Designing a minibinder for a DUF3892 domain protein

This site on a DUF3892 domain-containing protein from Pseudomonadota mixes oily side chains with charges of both signs. A binder must cover the former without stranding the latter.

Target: MADFCITAVTYNKDREHIEYVQVREEQGKTLGAPRTVSRAFVADLIRLGKATFQTRTKADNTWKLGAQVHLIDDVYLTTDRNSTERDNLGHLPEF

Starting binder, 63 residues: NRDDSELVRLVLRWVRETRRTEDPPRRDDLLDLIEVILERYPGEFSDKFKARVYAFLARRRRQ

In silico complex, binder last:
């Protein structure tokens, strides 16, 4: 179980990478409030090994677990350890 | 030295970012996240450092 989850993303104007993410603290049976932070904040925490992140999507009125989030090039987020594609968290909602 | 750690420098950069964030809801989210990190990893920060950051957070939230 990760420390936080990511539930939504905003891409930059060129749609080349994620600029902001919506994160929630994992609290066991519940999730914390949604907070919008930069992708760089999430990447910094993962890079330092201080926090772990996973994705979640809402389906059937529940937050379904996605996948663990990893870094590419120390700054971009992915859920696919075998991909070189930058900022790929699957098909999270955009905000 | 704990106050020289990369995590401390990261928190200080985040604090600086809250001054440049023009959107109050996004700023407040960042302030809340900084607080979460300080509380979640208390052994990574000195008491003096935490007190200074908490004082800053309280002041910034009033603006």
């Amino acid at each position: 179980m990760a420390d936080f989850c990511i539930t939504a993303v905003t891409y930059n104007k060129d749609r080349e990478h994620i600029e902001y993410v919506q994160v929630r603290e994992e609290q066991g049976k519940t999730l914390g409030a949604p907070r919008t932070v930069s992708r760089a904040f999430v990447a910094d925490l993962i890079r330092l090994g201080k926090a772990t992140f996973q994705t979640r999507t809402k389906a059937d009125n529940t937050w379904k677990l996605g996948a663990q989030v990893h870094l590419i090039d120390d700054v971009y987020l992915t859920t696919d350890r075998n991909s070189t594609e930058r900022d790929n968290l699957g098909h999270l909602p955009e905000f | 030295n704990r106050d020289d750690s990369e995590l401390v420098r990261l928190v200080l950069r985040w604090v600086r970012e809250t001054r440049r964030t023009e959107d109050p809801p996004r700023r407040d989210d960042l302030l809340d996240l900084i607080e979460v990190i300080l509380e979640r990893y208390p052994g990574e920060f000195s008491d003096k450092f935490k007190a200074r950051v908490y004082a800053f957070l309280a002041r910034r939230r009033r603006q």

All structures and outcomes here are computed, not measured in a laboratory. Each step alters the binder and is compared with the reference, the best design so far.

1. Q: Binder Arg40 pairs with target Asp3 and Glu25, and Glu44 with target Lys50. What is expected from glutamine in place of Arg40 and serine in place of Glu44?

A: Probably unchanged binding. Gln40 hydrogen-bonds to target Glu25, while Ser44 makes no lasting contact. New interactions, including binder Asp4 pairing with target Lys50, may offset the lost salt bridges.

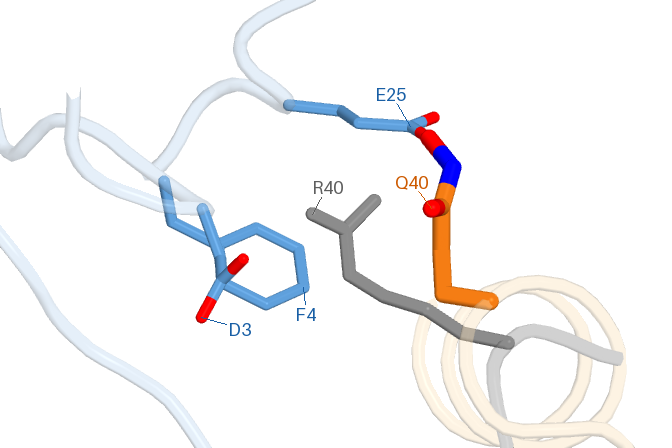
Glutamine in place of Arg40 near target Asp3, Phe4 and Glu25, with the old side chain gray, the new orange and target residues blue. In every panel, a dashed line is a polar contact in that particular model; the description keeps to bonds found in a majority of the models.

2. Q: Binder Leu10 rests against target Asp44 and Leu48, and Ile37 against target Phe4 and Leu45. Would tyrosine in place of Leu10 and tryptophan in place of Ile37 strengthen the grip?

A: No, the predicted grip is far weaker. No reliable bound arrangement emerges. Either ring, or both, may be too bulky.

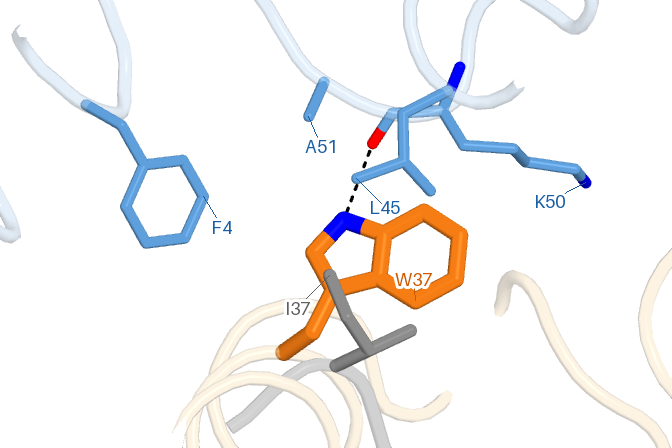
Tryptophan in place of Ile37, with target Phe4, Leu45, Lys50 and Ala51.

3. Q: Binder Glu6 touches target Leu48, while Asp29 meets target Arg35 and hydrogen-bonds to the backbone of Thr36. Does a variant with arginine in place of Glu6 and glutamate in place of Asp29 at least match the reference?

A: No, it is predicted to fall short. Its placement is uncertain, so contacts cannot explain the loss.

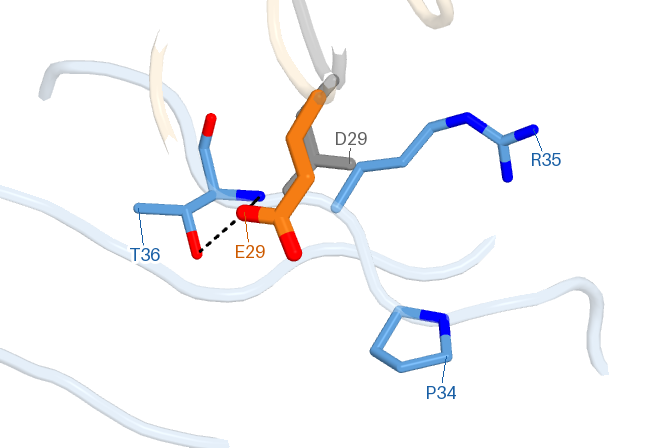
Glutamate in place of Asp29, with target Pro34, Arg35 and Thr36.

4. Q: Binder Arg13 pairs with target Asp44 but lies near the like-charged Arg47; Glu44 pairs with target Lys50. What do histidine in place of Arg13 and tryptophan in place of Glu44 do to affinity?

A: They leave predicted affinity about the same. His13 grazes target Asp44, and Trp44 leans on target Lys50. Added packing and less repulsion may balance the lost ion pairs.

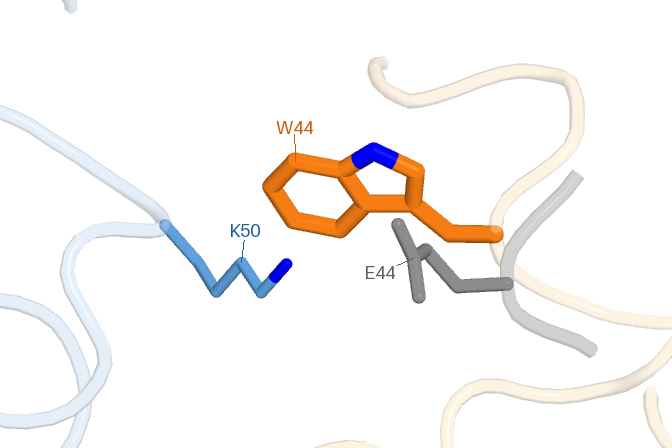
Tryptophan in place of Glu44, with target Lys50.

5. Q: Binder Trp14 lies against target Phe41 and Leu45. Would I regret ordering asparagine in place of Trp14?

A: No, predicted binding improves, and this becomes the reference. Asn14 only brushes target Ser38, but binder Leu7 now reaches target Leu48, Val11 reaches target Phe41, and Asp29 pairs with target Arg35. Removing the large ring may let the helices settle better.

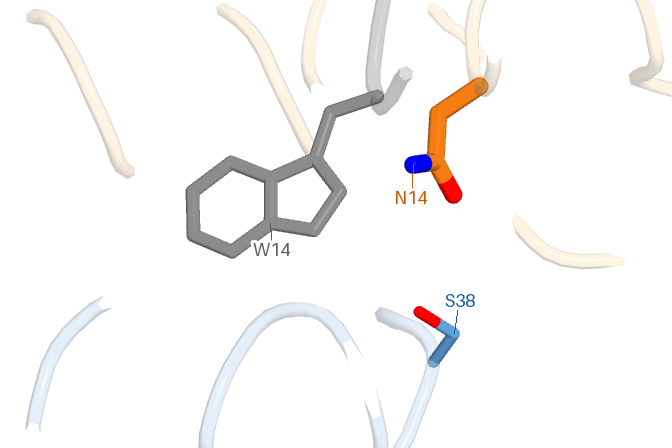
Asparagine in place of Trp14 near target Ser38, with the old binder laid onto the new pose.

6. Q: Binder Leu33 touches target Phe4 and Val37, while Arg60 has no steady partner. What is expected from methionine in place of Leu33 and glutamine in place of Arg60?

A: Probably improved binding, and both carry forward. Met33 keeps those contacts and adds target Val23, Phe41 and Phe53; Gln60 stays off the interface. Methionine's flexible reach into this hydrophobic patch is the likelier cause, though it is not tested alone.

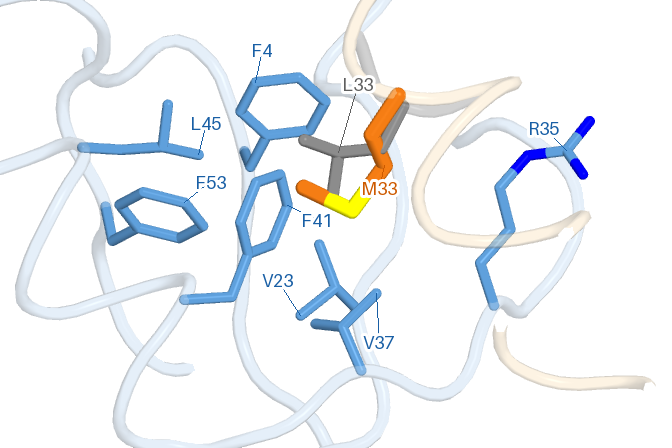
Methionine in place of Leu33, with target Phe4, Val23, Arg35, Val37, Phe41, Leu45 and Phe53.

7. Q: Binder Asp3 grazes target Lys50, and Tyr41 hydrogen-bonds to the target's own Asp3. Would asparagine in place of Asp3 and leucine in place of Tyr41 tighten the hold?

A: No, the modelled hold weakens. Asn3 still grazes target Lys50, and Leu41 now rests on that lysine. Losing the tyrosine's hydrogen bond, the aspartate's charge, or both could be responsible.

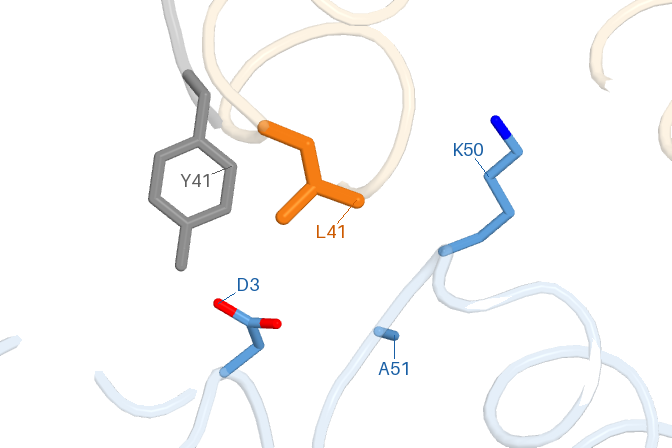
Leucine in place of Tyr41, with target Asp3, Lys50 and Ala51.

8. Q: Binder Leu7 hardly reaches target Lys50, and Arg9 has no steady partner. Do phenylalanine in place of Leu7 and alanine in place of Arg9 clear the bar set by the reference?

A: Yes, the pair is predicted to surpass it and becomes the reference. Phe7 lies against target Lys50, which also regains its salt bridge with binder Glu44. A ring plausibly suits lysine's hydrocarbon stem, although Ala9, still without a partner, may help indirectly.

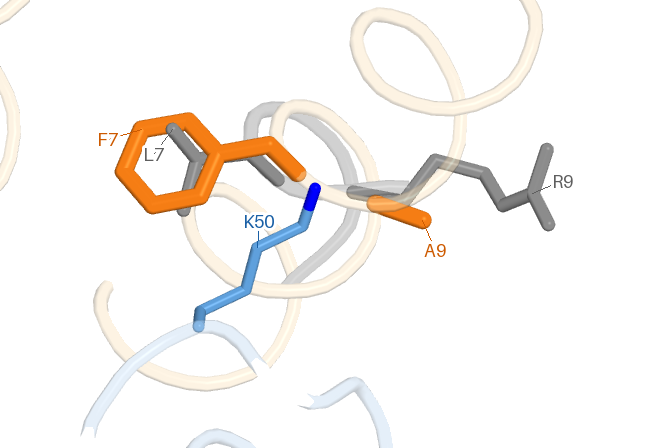
Phenylalanine in place of Leu7 and alanine in place of Arg9, with target Lys50.

9. Q: Binder Arg26 just brushes target Thr36. What does isoleucine in place of Arg26 do to affinity?

A: Little, by prediction. Ile26 nestles against target Tyr20 and Thr36, but extra packing here apparently adds little.

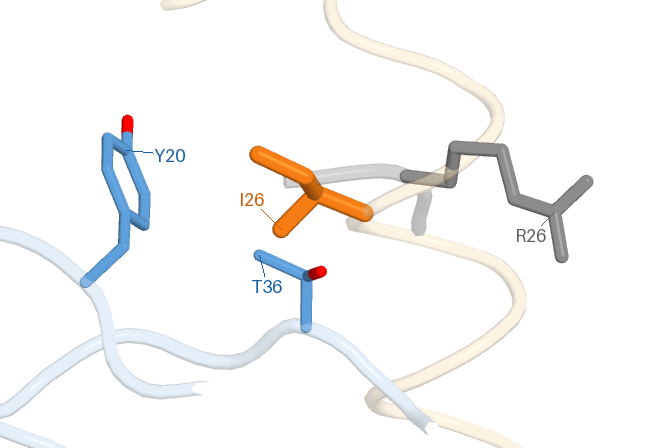
Isoleucine in place of Arg26, with target Tyr20 and Thr36.

10. Q: Binder Asp3 now pairs with target Lys50, and Leu30 touches target Phe41. Would I regret leucine in place of Asp3 and methionine in place of Leu30?

A: Probably; predicted binding worsens. Met30 keeps the contact with target Phe41, but target Lys50 loses its salt bridges to both binder positions 3 and 44. Leaving that charge unpaired is a plausible cost.

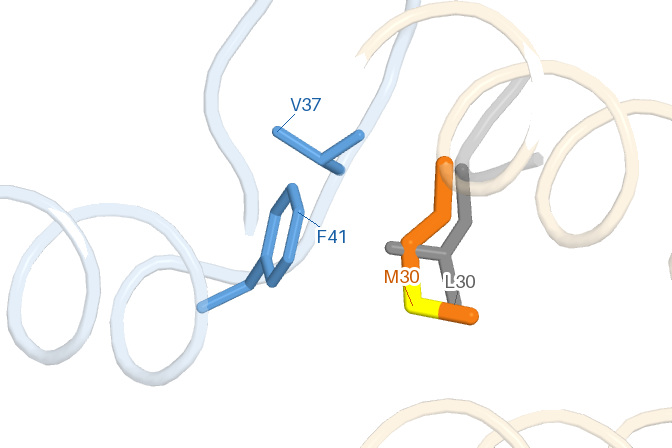
Methionine in place of Leu30, with target Val37 and Phe41.

11. Q: Binder Arg13 pairs with target Asp44, and Pro25 touches target Tyr20 and Thr36. What is expected from lysine in place of Arg13 and phenylalanine in place of Pro25?

A: Probably unchanged binding. Lys13 keeps both the salt bridge and the closeness to target Arg47. Phe25 finds no lasting partner, suggesting the proline's contacts are dispensable.

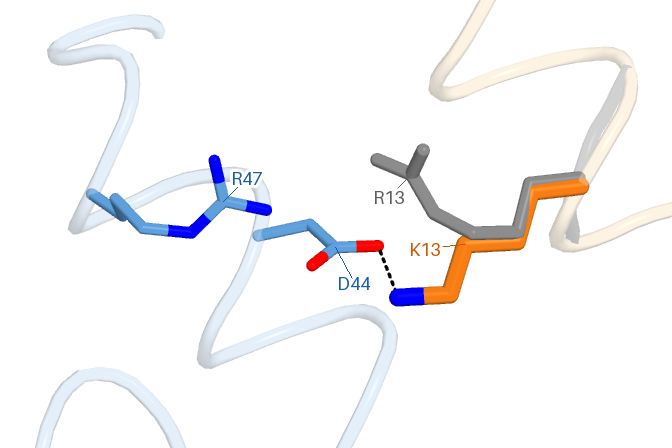
Lysine in place of Arg13, with target Asp44 and Arg47.

12. Q: Binder Arg40 pairs with target Asp3 and Glu25 and hydrogen-bonds to the backbone of Glu26. Would asparagine in place of Arg40 strengthen the grip?

A: No, predicted binding stays roughly level. Asn40 hydrogen-bonds to target Asp3. As in step 1, a neutral polar group seems sufficient, perhaps because exposed salt bridges contribute little.

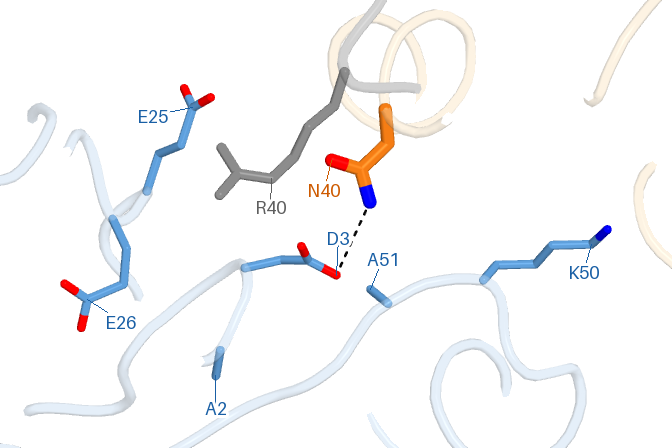
Asparagine in place of Arg40, with target Ala2, Asp3, Glu25, Glu26, Lys50 and Ala51.

13. Q: Binder Leu10 contacts target Phe41, Asp44, Leu45 and Leu48, while Arg13 pairs with target Asp44. Do valine in place of Leu10 and asparagine in place of Arg13 keep up with the reference?

A: Yes, they roughly match it in the prediction. Val10 keeps those contacts except target Leu45, and Asn13 disengages. Relief from repulsion by target Arg47 may offset the lost salt bridge.

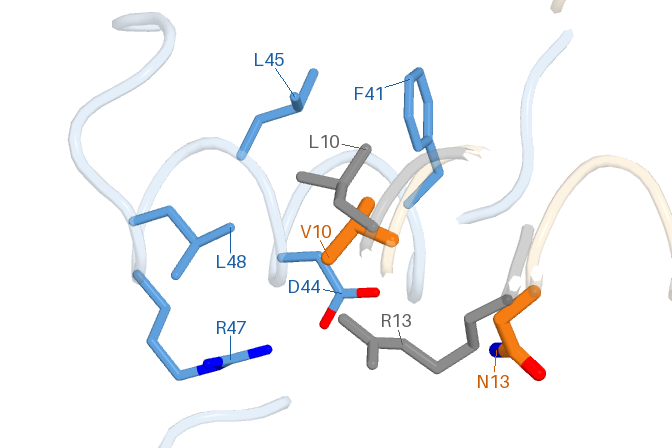
Valine in place of Leu10 and asparagine in place of Arg13, with target Phe41, Asp44, Leu45, Arg47 and Leu48.

14. Q: Binder Leu10 sits against the target helix bearing Phe41 and Leu48, and Arg26 grazes target Thr36. What do tyrosine in place of Leu10 and isoleucine in place of Arg26 do to affinity?

A: They reduce predicted affinity. Tyr10 hydrogen-bonds to target Asp44, but binder Arg13 loses its salt bridge there and Asn14 leaves target Phe41. Ile26, touching target Tyr20, is neutral alone in step 9, so crowding by tyrosine is the likely cause.

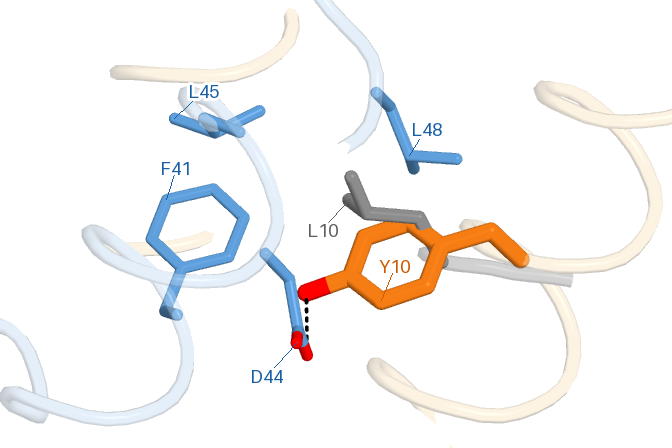
Tyrosine in place of Leu10, with target Phe41, Asp44, Leu45 and Leu48.

15. Q: Starting from those same contacts, would I regret isoleucine in place of Leu10 and tyrosine in place of Arg26?

A: Not really; modelled binding hardly moves. Ile10 retains only target Asp44 and Leu48, while Tyr26 lies against target Tyr20 and Thr36. Both positions appear to tolerate these shapes.

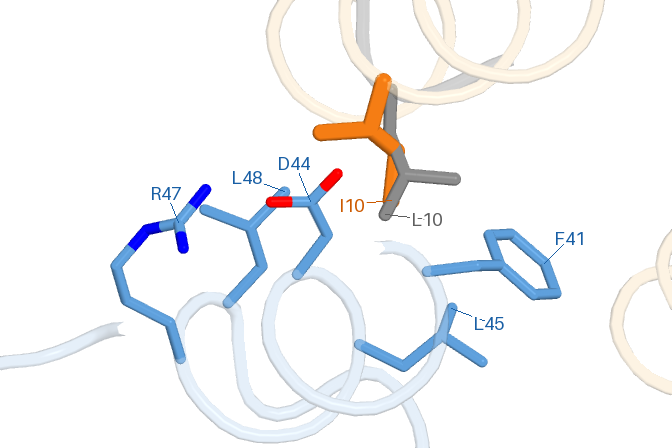
Isoleucine in place of Leu10, with target Phe41, Asp44, Leu45, Arg47 and Leu48.

16. Q: Binder Phe7 rests on target Lys50, and Leu10 on the neighbouring target helix. What is expected from histidine in place of Phe7 and isoleucine in place of Leu10?

A: Probably much diminished binding. His7 touches and hydrogen-bonds to target Lys50, while Ile10 again loses target Phe41 and Leu45. Since step 15 tolerates Ile10, suspicion falls on the more polar histidine, alone or in combination.

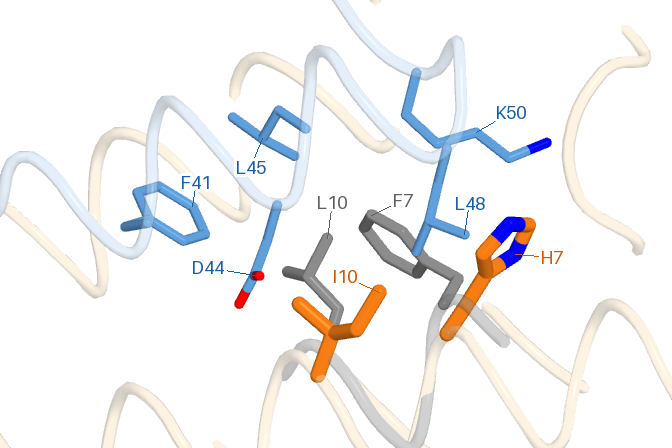
Histidine in place of Phe7 and isoleucine in place of Leu10, with target Phe41, Asp44, Leu45, Leu48 and Lys50.

17. Q: Binder Pro24 brushes target Tyr20, and Arg40 pairs with target Asp3 and Glu25. Would lysine in place of Pro24 and lysine in place of Arg40 strengthen the grip?

A: Yes, predicted binding strengthens, and both are kept. Lys24 has no steady partner, Lys40 retains only the salt bridge to target Glu25, and binder Arg26 gains target Tyr20 and Val37. Replacing proline may let the second helix shift, but the contacts do not single out either substitution.

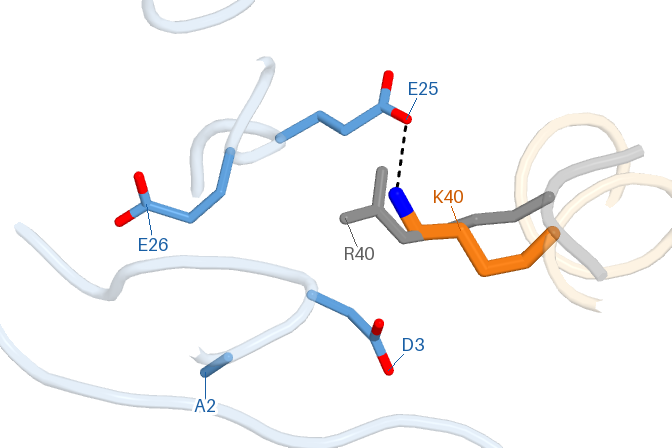
Lysine in place of Arg40, with target Ala2, Asp3, Glu25 and Glu26.

The best design combines steps 5, 6, 8 and 17. It is predicted to bind far better than the start, with a confidently modelled interface.

Final binder: NRDDSEFVALVLRNVRETRRTEDKPRRDDLLDMIEVILEKYPGEFSDKFKARVYAFLARQRRQ

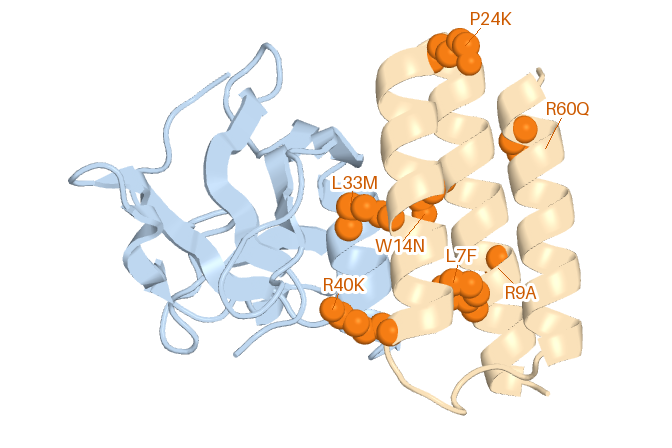
The whole final complex, with the target pale blue, the binder pale orange and side chains that differ from the start as orange spheres.

What does this target want? The predictions favor a hydrophobic centre: flexible Met33 reaching target Phe4, Val23, Val37, Phe41 and Phe53, flanked by Leu30 and Ile37. Binder position 10 suits leucine, valine or isoleucine, and position 14 does better with asparagine than tryptophan.

Around that centre, they favor Phe7 and the acidic Asp3 and Glu44 at target Lys50, although Glu44 is replaceable in early steps. The best design also sets Asp29 and Asp32 against target Arg35, Tyr41 against target Asp3, and Lys40 against target Glu25. Binder positions 13, 26 and 40 accept varied side chains.

The predictions argue against tyrosine at binder position 10 and histidine at 7. Tryptophan at 37 and removing the binder's Asp3 charge also warrant caution, though both are tested only alongside other substitutions.